Q: What is the starting design, and how does it sit on its target?

The target, a helicase or one domain of it: MKFRFLLWMLGLLMARASRNNPAFQQQLAGKDLTFQLQTADGKVARHFVVNDQRIRSASGTVAEPAFAIVFRDAAFGFDTLQAKNNQLAFMKGIQDKDIQIKGNPALVIWFQGLVKYLKPRKKTA

The starting binder, an 89-residue minibinder: DKKSKKLKSEEMLEFISFMKSFAEFLAEKFKDDDNLSSLFSYFAEAIEGLDDVDEEELEEGLEDFLEILKELGLPNSPFFLFFLAFLNQ

Predicted complex (target, then binder):
Amino acid sequence: MKFRFLLWMLGLLMARASRNNPAFQQQLAGKDLTFQLQTADGKVARHFVVNDQRIRSASGTVAEPAFAIVFRDAAFGFDTLQAKNNQLAFMKGIQDKDIQIKGNPALVIWFQGLVKYLKPRKKTA
Amino acid sequence: DKKSKKLKSEEMLEFISFMKSFAEFLAEKFKDDDNLSSLFSYFAEAIEGLDDVDEEELEEGLEDFLEILKELGLPNSPFFLFFLAFLNQ
């Protein structure tokens, strides 16, 4: 399974939401920053540029992101981002040292709030 | 390079529709595996944004998708050939 594919999809979802979803756009208000998600070995990385209530993304890292979420490995990162309770999975990962946060941890909480707008919905009409 | 300039609105819409249906089929097929079902459900949602990416980024994502199919033991060559037909009329 490919964590890189999941990060690629996350970039598409965030970019589209930043253009088309007013509630998501409100979460970007006042943010001018770059953040990144990566594996500890650096083999998988994607950075996200937030500016003017838009998000763009590309593969790779940047020199000084506002924060970085560093997952132990790709399999762990894949499981964590897809967990039904992402917040619990992130907390456990940080406690177990399977996730390292570099930079401002308050912004990680903001990031978790963004992700809820992007989860696929399996529901009845 | 030149392949990205051949993705026209109608062809892209057909490709998106096919890929969305395929992703939804896979999500249902693997419904007993939460991680795989979620992965393919994310893909079905993310596909709506494909008309807003360049060909290089599209190819990166599709290559990763085909590798996932290969890891699952699913056919990945007919899908690849279908994609090439879209690019090289």

A: All structures and binding effects here are computed predictions, not laboratory measurements. The binder lays its second and third helices against a target helix bearing Phe5, Trp8, Met9, Leu12 and Leu13. Binder Leu39, Tyr42, Phe43 and Ala46 cover this oily strip, while acidic side chains pair with target arginines around it.

Q: The first trial puts tryptophan in place of binder Leu39, which rests on target Phe5 and Phe78 from helix 2. What happens to binding?

A: Predicted binding decreases sharply. No reliable binding arrangement emerges, probably because the double ring is too bulky for that space.

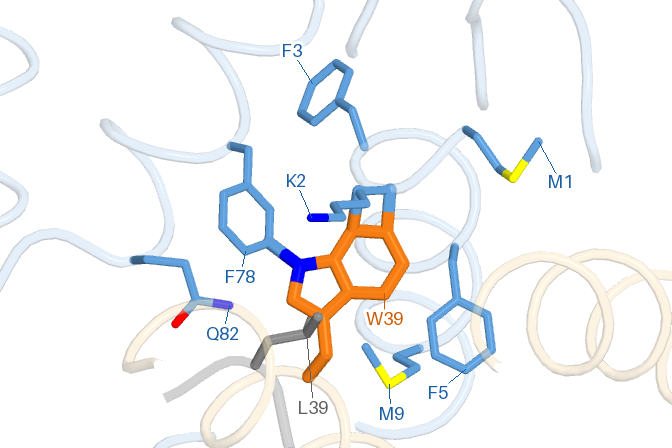
Tryptophan in place of Leu39 near target Phe5 and Phe78, with the old side chain gray, the new one orange and target residues blue. Each close-up shows one of several predicted models, with close polar atoms joined by dashes; only those that persist from model to model count as bonds in the text.

Q: Binder Asp64, on helix 3, touches target Phe5 and forms a salt bridge with Arg4. Does asparagine in its place enhance affinity?

A: No, predicted affinity is diminished, and the binder's placement becomes uncertain. Asparagine is similar in size but neutral, so the charge may matter.

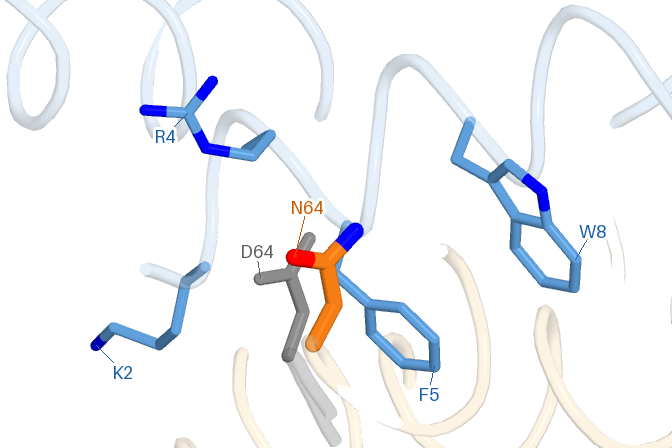
Asparagine in place of Asp64, with target Arg4 and Phe5.

Q: Judge lysine in place of binder Asn35, which lies against target Phe78 from helix 2. Does binding drop?

A: No, it climbs in the prediction, making this the current lead. Lysine still touches Phe78, and adds a salt bridge to target Asp79 and a backbone hydrogen bond with Gln82. Its long, positively charged side chain likely suits an aromatic ring beside an acid.

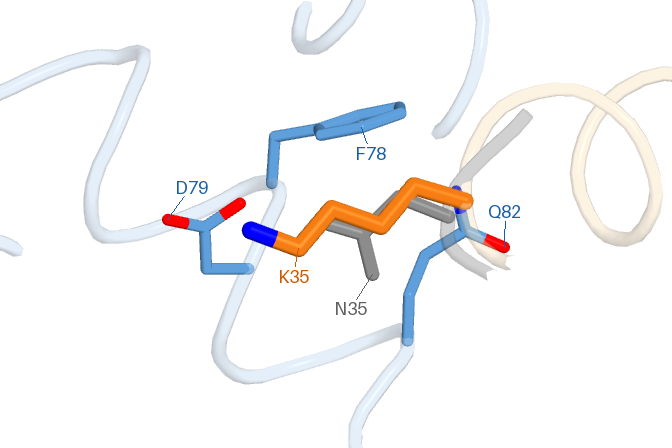
Lysine in place of Asn35, with target Phe78, Asp79 and Gln82.

Q: Next come serine in place of binder Leu39, alanine in place of Val53 and glutamate in place of Asp64. Leu39 now nestles among target Lys2, Phe5, Leu6, Met9 and Phe78, loop residue Val53 grazes Leu12, and Asp64 pairs with Arg4. Is this bad news?

A: Yes, very bad news for predicted binding, with no dependable complex. Serine could leave an oily pocket unfilled, but the edits cannot be separated.

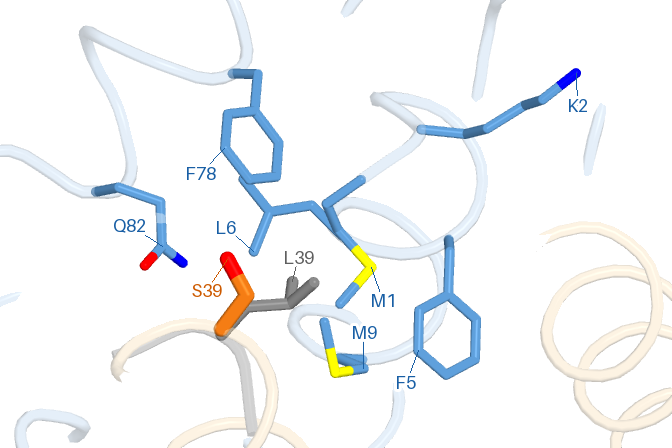
Serine in place of Leu39, with target Phe5, Leu6, Met9 and Phe78.

Q: Binder Glu57, on helix 3, hydrogen-bonds to target Trp8 and pairs with Arg46. Which direction does affinity move with aspartate in its place, plus alanine in place of Val53, beside target Leu12?

A: Nowhere much, as predicted, so the current lead stays. Aspartate keeps the salt bridge and the backbone hydrogen bond with Trp8, and alanine still grazes Leu12. A shorter acid apparently suffices.

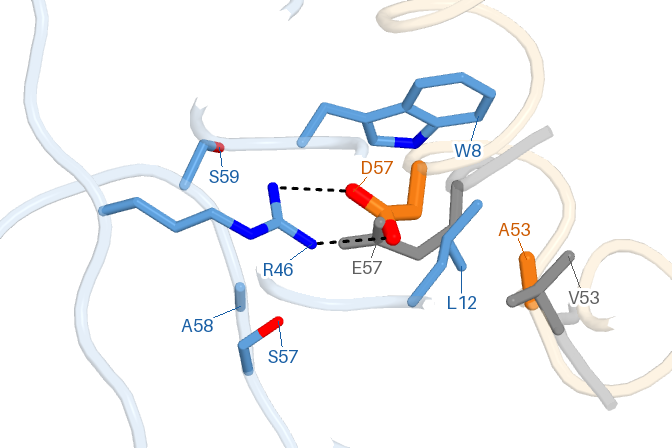
Aspartate in place of Glu57 and alanine in place of Val53, with target Trp8, Leu12 and Arg46.

Q: Does valine in place of binder Asp64, the partner of target Arg4, make a better binder?

A: No, a much worse one by prediction, with no settled placement. Valine cannot form a salt bridge, and its branched shape tends to suit helices poorly.

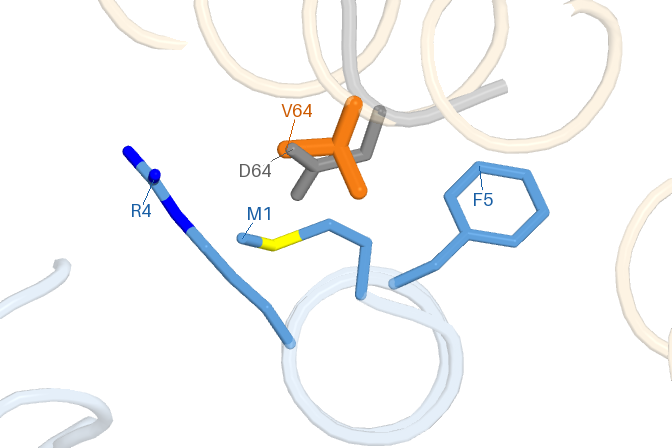
Valine in place of Asp64, with target Arg4 and Phe5.

Q: Binder Ser38, on helix 2, hydrogen-bonds to target Gln82. What happens with asparagine in its place?

A: Predicted binding stays about the same, and the edit is not kept. Asparagine only brushes Gln82, suggesting that the hydrogen bond contributes little.

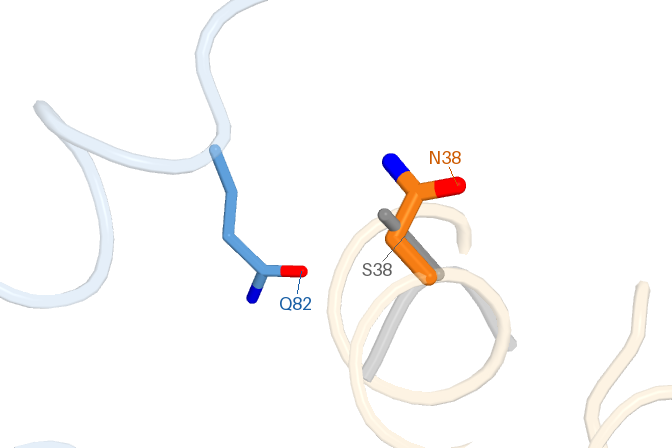
Asparagine in place of Ser38, with target Gln82.

Q: Consider alanine in place of binder Glu45, glutamate in place of Asp52 and tyrosine in place of Asp64. The old residues meet target Pro120, Arg19 and Arg4, respectively. Is affinity enhanced over the current lead?

A: No, it is predicted to diminish. Tyrosine spreads across target Met1, Arg4, Phe5 and Trp8, Glu52 keeps the Arg19 pairing, and Ala45 makes a backbone hydrogen bond with Arg16. However, the salt bridges to Arg4 and from binder Glu48 to Arg16 vanish, perhaps outweighing the added packing.

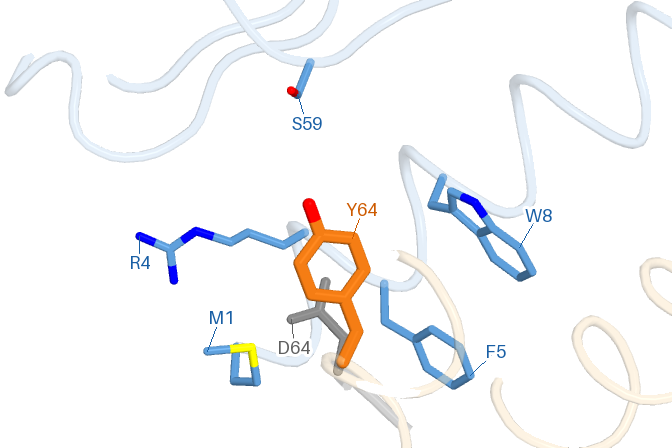
Tyrosine in place of Asp64, with target Met1, Arg4, Phe5 and Trp8.

Q: Judge aspartate in place of binder Glu24, tryptophan in place of Glu57 and leucine in place of Glu67. Glu24 has no lasting target contact, Glu57 holds target Trp8 and Arg46, and Glu67 touches Met1. Does binding drop?

A: Yes, modelled binding drops. Trp57 lies against target Trp8, Gly11, Leu12 and Arg46, while the other two positions keep their roles. Salt bridges to Arg46 and Arg16 disappear, a plausible cost, though no single edit can be blamed.

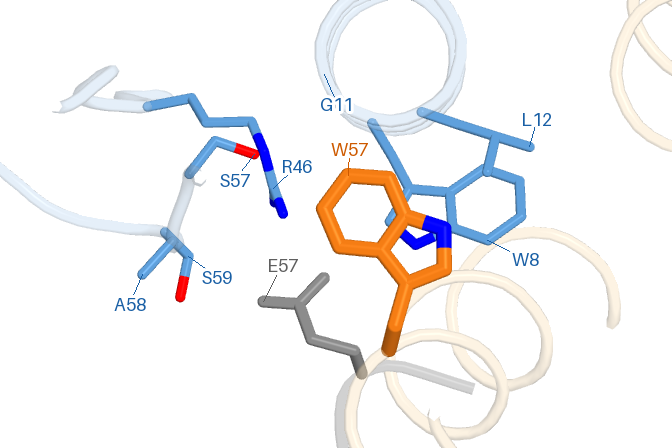
Tryptophan in place of Glu57, with target Trp8, Gly11, Leu12 and Arg46.

Q: Is it bad news to put glutamate in place of binder Ser38 and tryptophan in place of Asp64, which bond to target Gln82 and Arg4, respectively?

A: Yes, predicted binding falls steeply. Glu38 hardly reaches Gln82, and Trp64 covers target Arg4, Phe5 and Trp8 without a salt bridge. Losing either polar link could contribute.

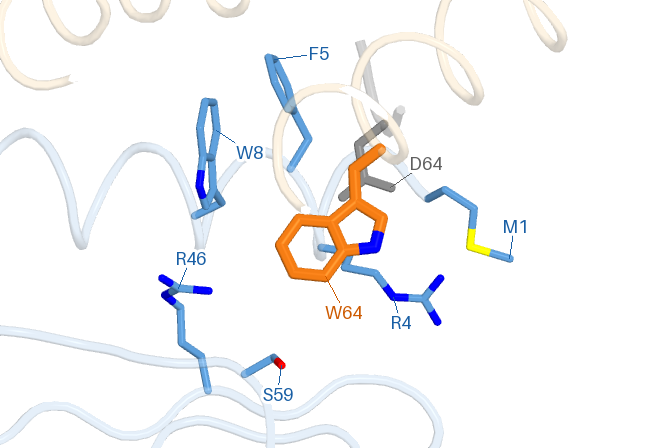
Tryptophan in place of Asp64, with target Arg4, Phe5 and Trp8.

Q: Binder Ser17, on helix 1, makes no steady target contact, while Phe65, on helix 3, leans on target Phe5. Which way does affinity move with glutamate in place of Ser17 and leucine in place of Phe65?

A: Downward, in the prediction. Leucine still touches Phe5 and glutamate stays clear, so the contacts do not explain the loss.

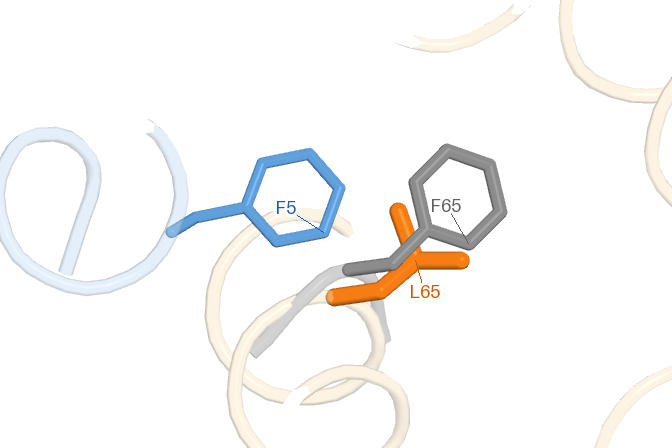
Leucine in place of Phe65, with target Phe5.

Q: Binder Phe43, on helix 2, sits against target Phe5, Trp8 and Met9. Does tyrosine in its place make a better binder?

A: No, a far worse one, as modelled, without a trustworthy placement. The added hydroxyl probably finds neither room nor a partner in these oily surroundings.

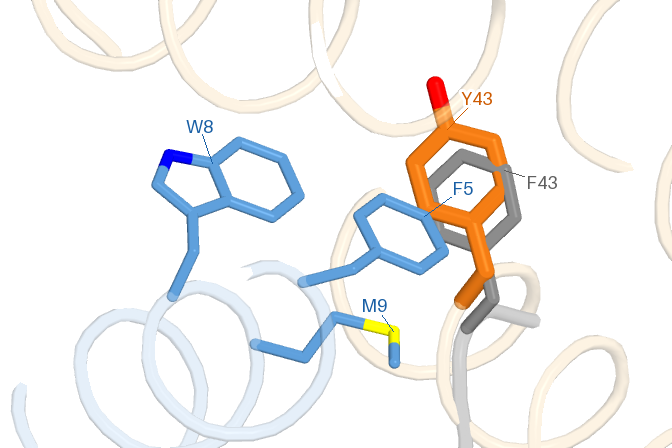
Tyrosine in place of Phe43, with target Phe5, Trp8 and Met9.

Q: What happens with isoleucine in place of binder Asp64, beside target Arg4 and Phe5?

A: Predicted binding decreases. Isoleucine touches Arg4, Phe5 and Trp8, but the binder shifts and its Lys35 loses hold of target Phe78 and Gln82. Oily contact seems a poor substitute for the salt bridge.

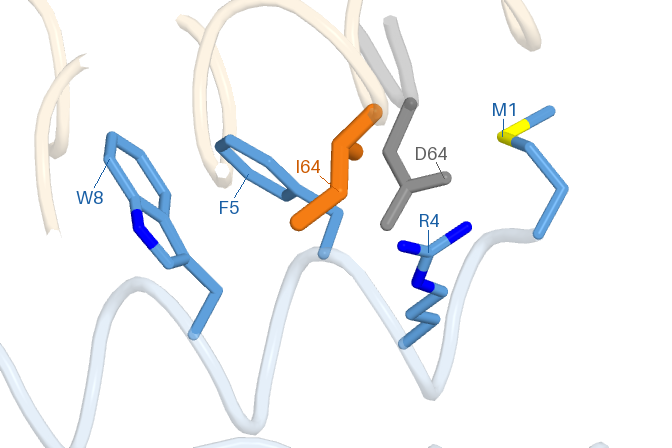
Isoleucine in place of Asp64, with target Arg4, Phe5 and Trp8.

Q: Binder Gly61, on helix 3, just skims target Phe5 and Trp8. Does isoleucine in its place enhance affinity?

A: No, expected affinity is greatly diminished, and no convincing complex forms. Having no side chain probably lets glycine bring the helix close to those rings.

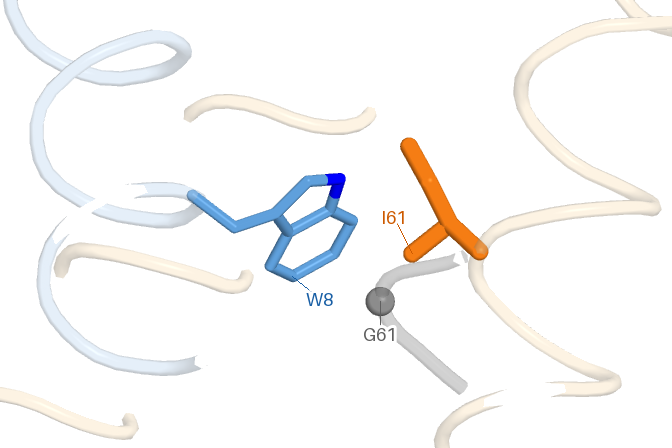
Isoleucine in place of Gly61, laid onto the earlier design's pose, with target Trp8.

Q: Judge glutamine in place of binder Glu24, serine in place of Glu57 and leucine in place of Glu60. Glu24 stays off the target, Glu57 engages target Trp8 and Arg46, and Glu60 grazes Arg46 and Ser59. Does binding drop?

A: Yes, predicted binding drops heavily, leaving the placement unresolved. Removing both acids near Arg46 is a plausible cause, though no edit is isolated.

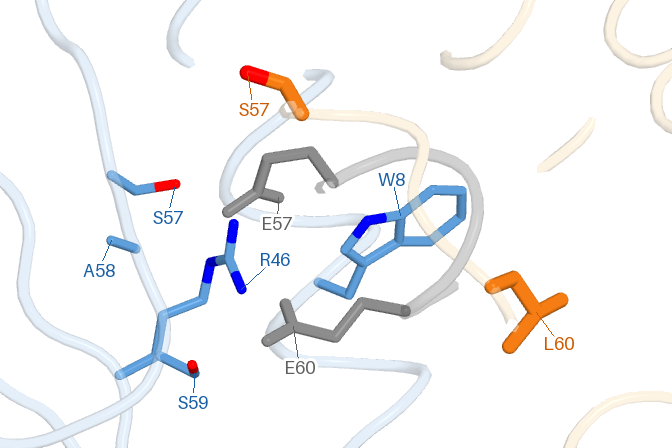
Serine in place of Glu57 and leucine in place of Glu60, laid onto the earlier design's pose, with target Trp8, Arg46 and Ser59.

Q: Is serine in place of binder Asp64, which meets target Arg4 and Phe5, bad news?

A: Yes, bad news for predicted binding. Serine touches Phe5 but loses Arg4, suggesting that being small and polar is not enough here.

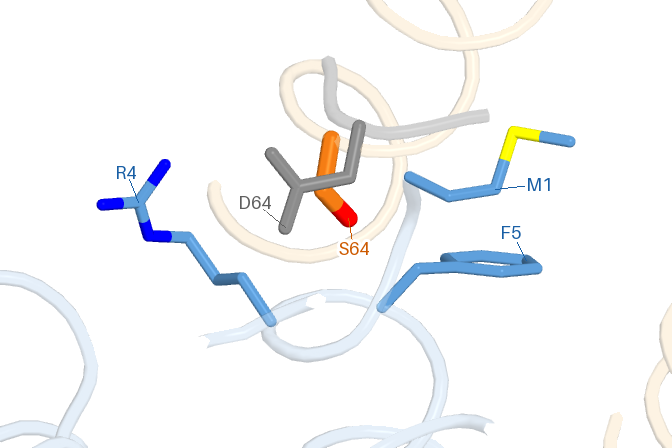
Serine in place of Asp64, with target Arg4 and Phe5.

Q: Now take asparagine in place of binder Ser38, the partner of target Gln82, and valine in place of Ala46, which faces target Met9, Leu12 and Leu13. Which direction does affinity move?

A: Upward, by prediction, and both edits enter the current lead. Val46 contacts target Trp8, Met9 and Leu13 and makes a backbone hydrogen bond with Arg16, although binder Glu48 loses its Arg16 salt bridge. Asn38 hydrogen-bonds to Gln82. Asparagine alone changed little, so valine's fuller fit against the oily strip is the likelier cause.

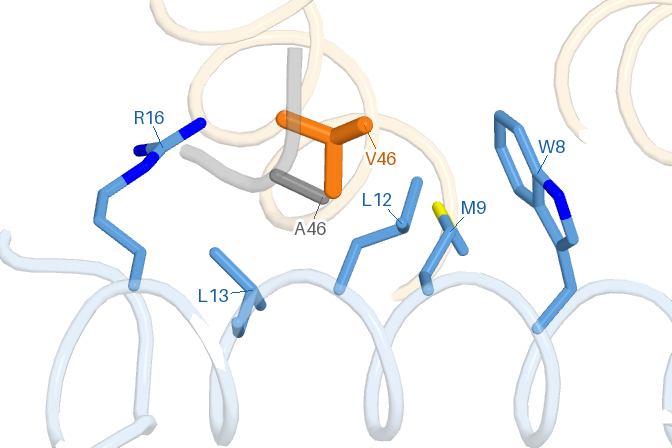
Valine in place of Ala46, with target Trp8, Met9, Leu12, Leu13 and Arg16.

Q: Do aspartate in place of binder Gly61 and glutamine in place of Glu67 make a better binder? Gly61 skims target Phe5 and Trp8, and Glu67 grazes Met1.

A: No, a far worse one in the prediction, with no credible placement. Crowding at position 61 would fit the isoleucine result, though glutamine may contribute.

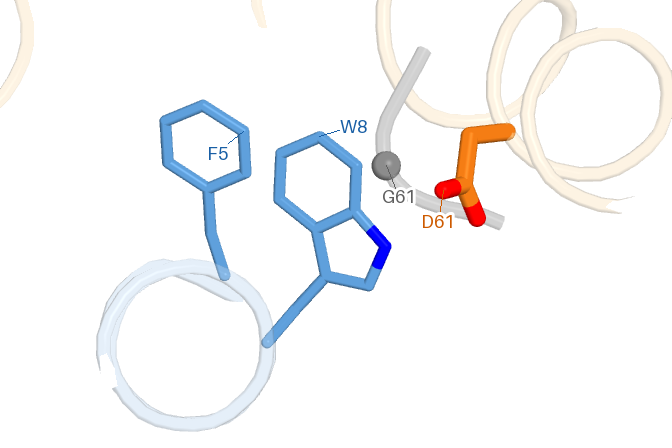
Aspartate in place of Gly61, laid onto the earlier design's pose, with target Phe5 and Trp8.

Q: What happens with arginine in place of binder Ser41, threonine in place of Gly49 and glutamate in place of Asp52? Ser41 rests on target Pro120, while Gly49 and Asp52 now only brush Arg16 and Arg19, respectively.

A: Predicted binding increases, and all three join the current lead. Arg41 stays on Pro120, Thr49 settles against Arg16, and Glu52 forms a salt bridge with Arg19. Binder Glu48 also regains its Arg16 pairing. Better engagement of these arginines may explain the gain, but the credit cannot be divided.

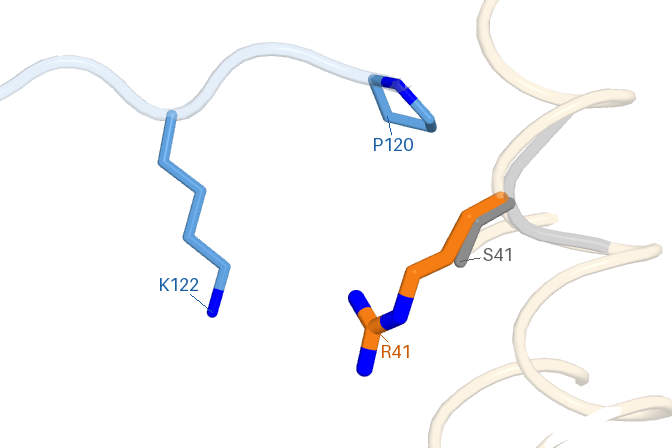
Arginine in place of Ser41, with target Pro120 and Lys122.

Q: Which design is best overall?

A: That last one, carrying Lys35, Asn38, Arg41, Val46, Thr49 and Glu52. It is predicted to bind far better than the start, with a confidently modelled interface.

Its sequence: DKKSKKLKSEEMLEFISFMKSFAEFLAEKFKDDDKLSNLFRYFAEVIETLDEVDEEELEEGLEDFLEILKELGLPNSPFFLFFLAFLNQ

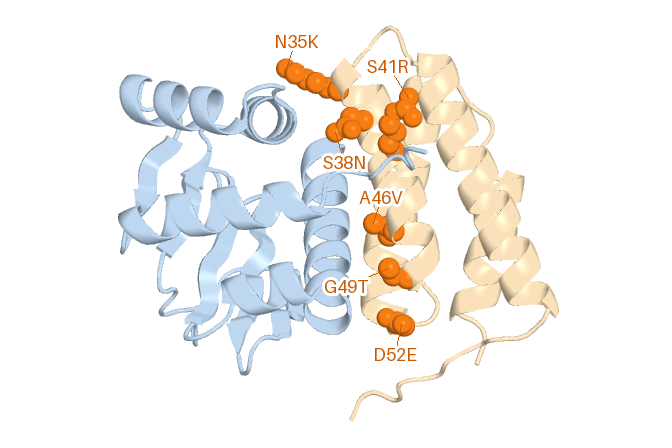
The final complex, with the target pale blue, the binder pale orange and side chains that differ from the start as orange spheres.

Q: What does this target want from a binder?

A: The predictions favor closely fitted hydrophobic side chains along the target's oily helix: binder Leu39, Tyr42, Phe43, Val46 and Phe65, with glycine leaving room at position 61. Around them, they favor complementary charges: lysine at binder position 35 for target Asp79, and acids at 48, 52 and 57 for target Arg16, Arg19 and Arg46. Binder Asp64 is worth keeping, since every variant replacing it fares worse, although the final model shows it touching Phe5 without the Arg4 salt bridge. The predictions argue against extra bulk at binder positions 39 and 61, a hydroxyl at 43, and trading interface acids for large oily side chains.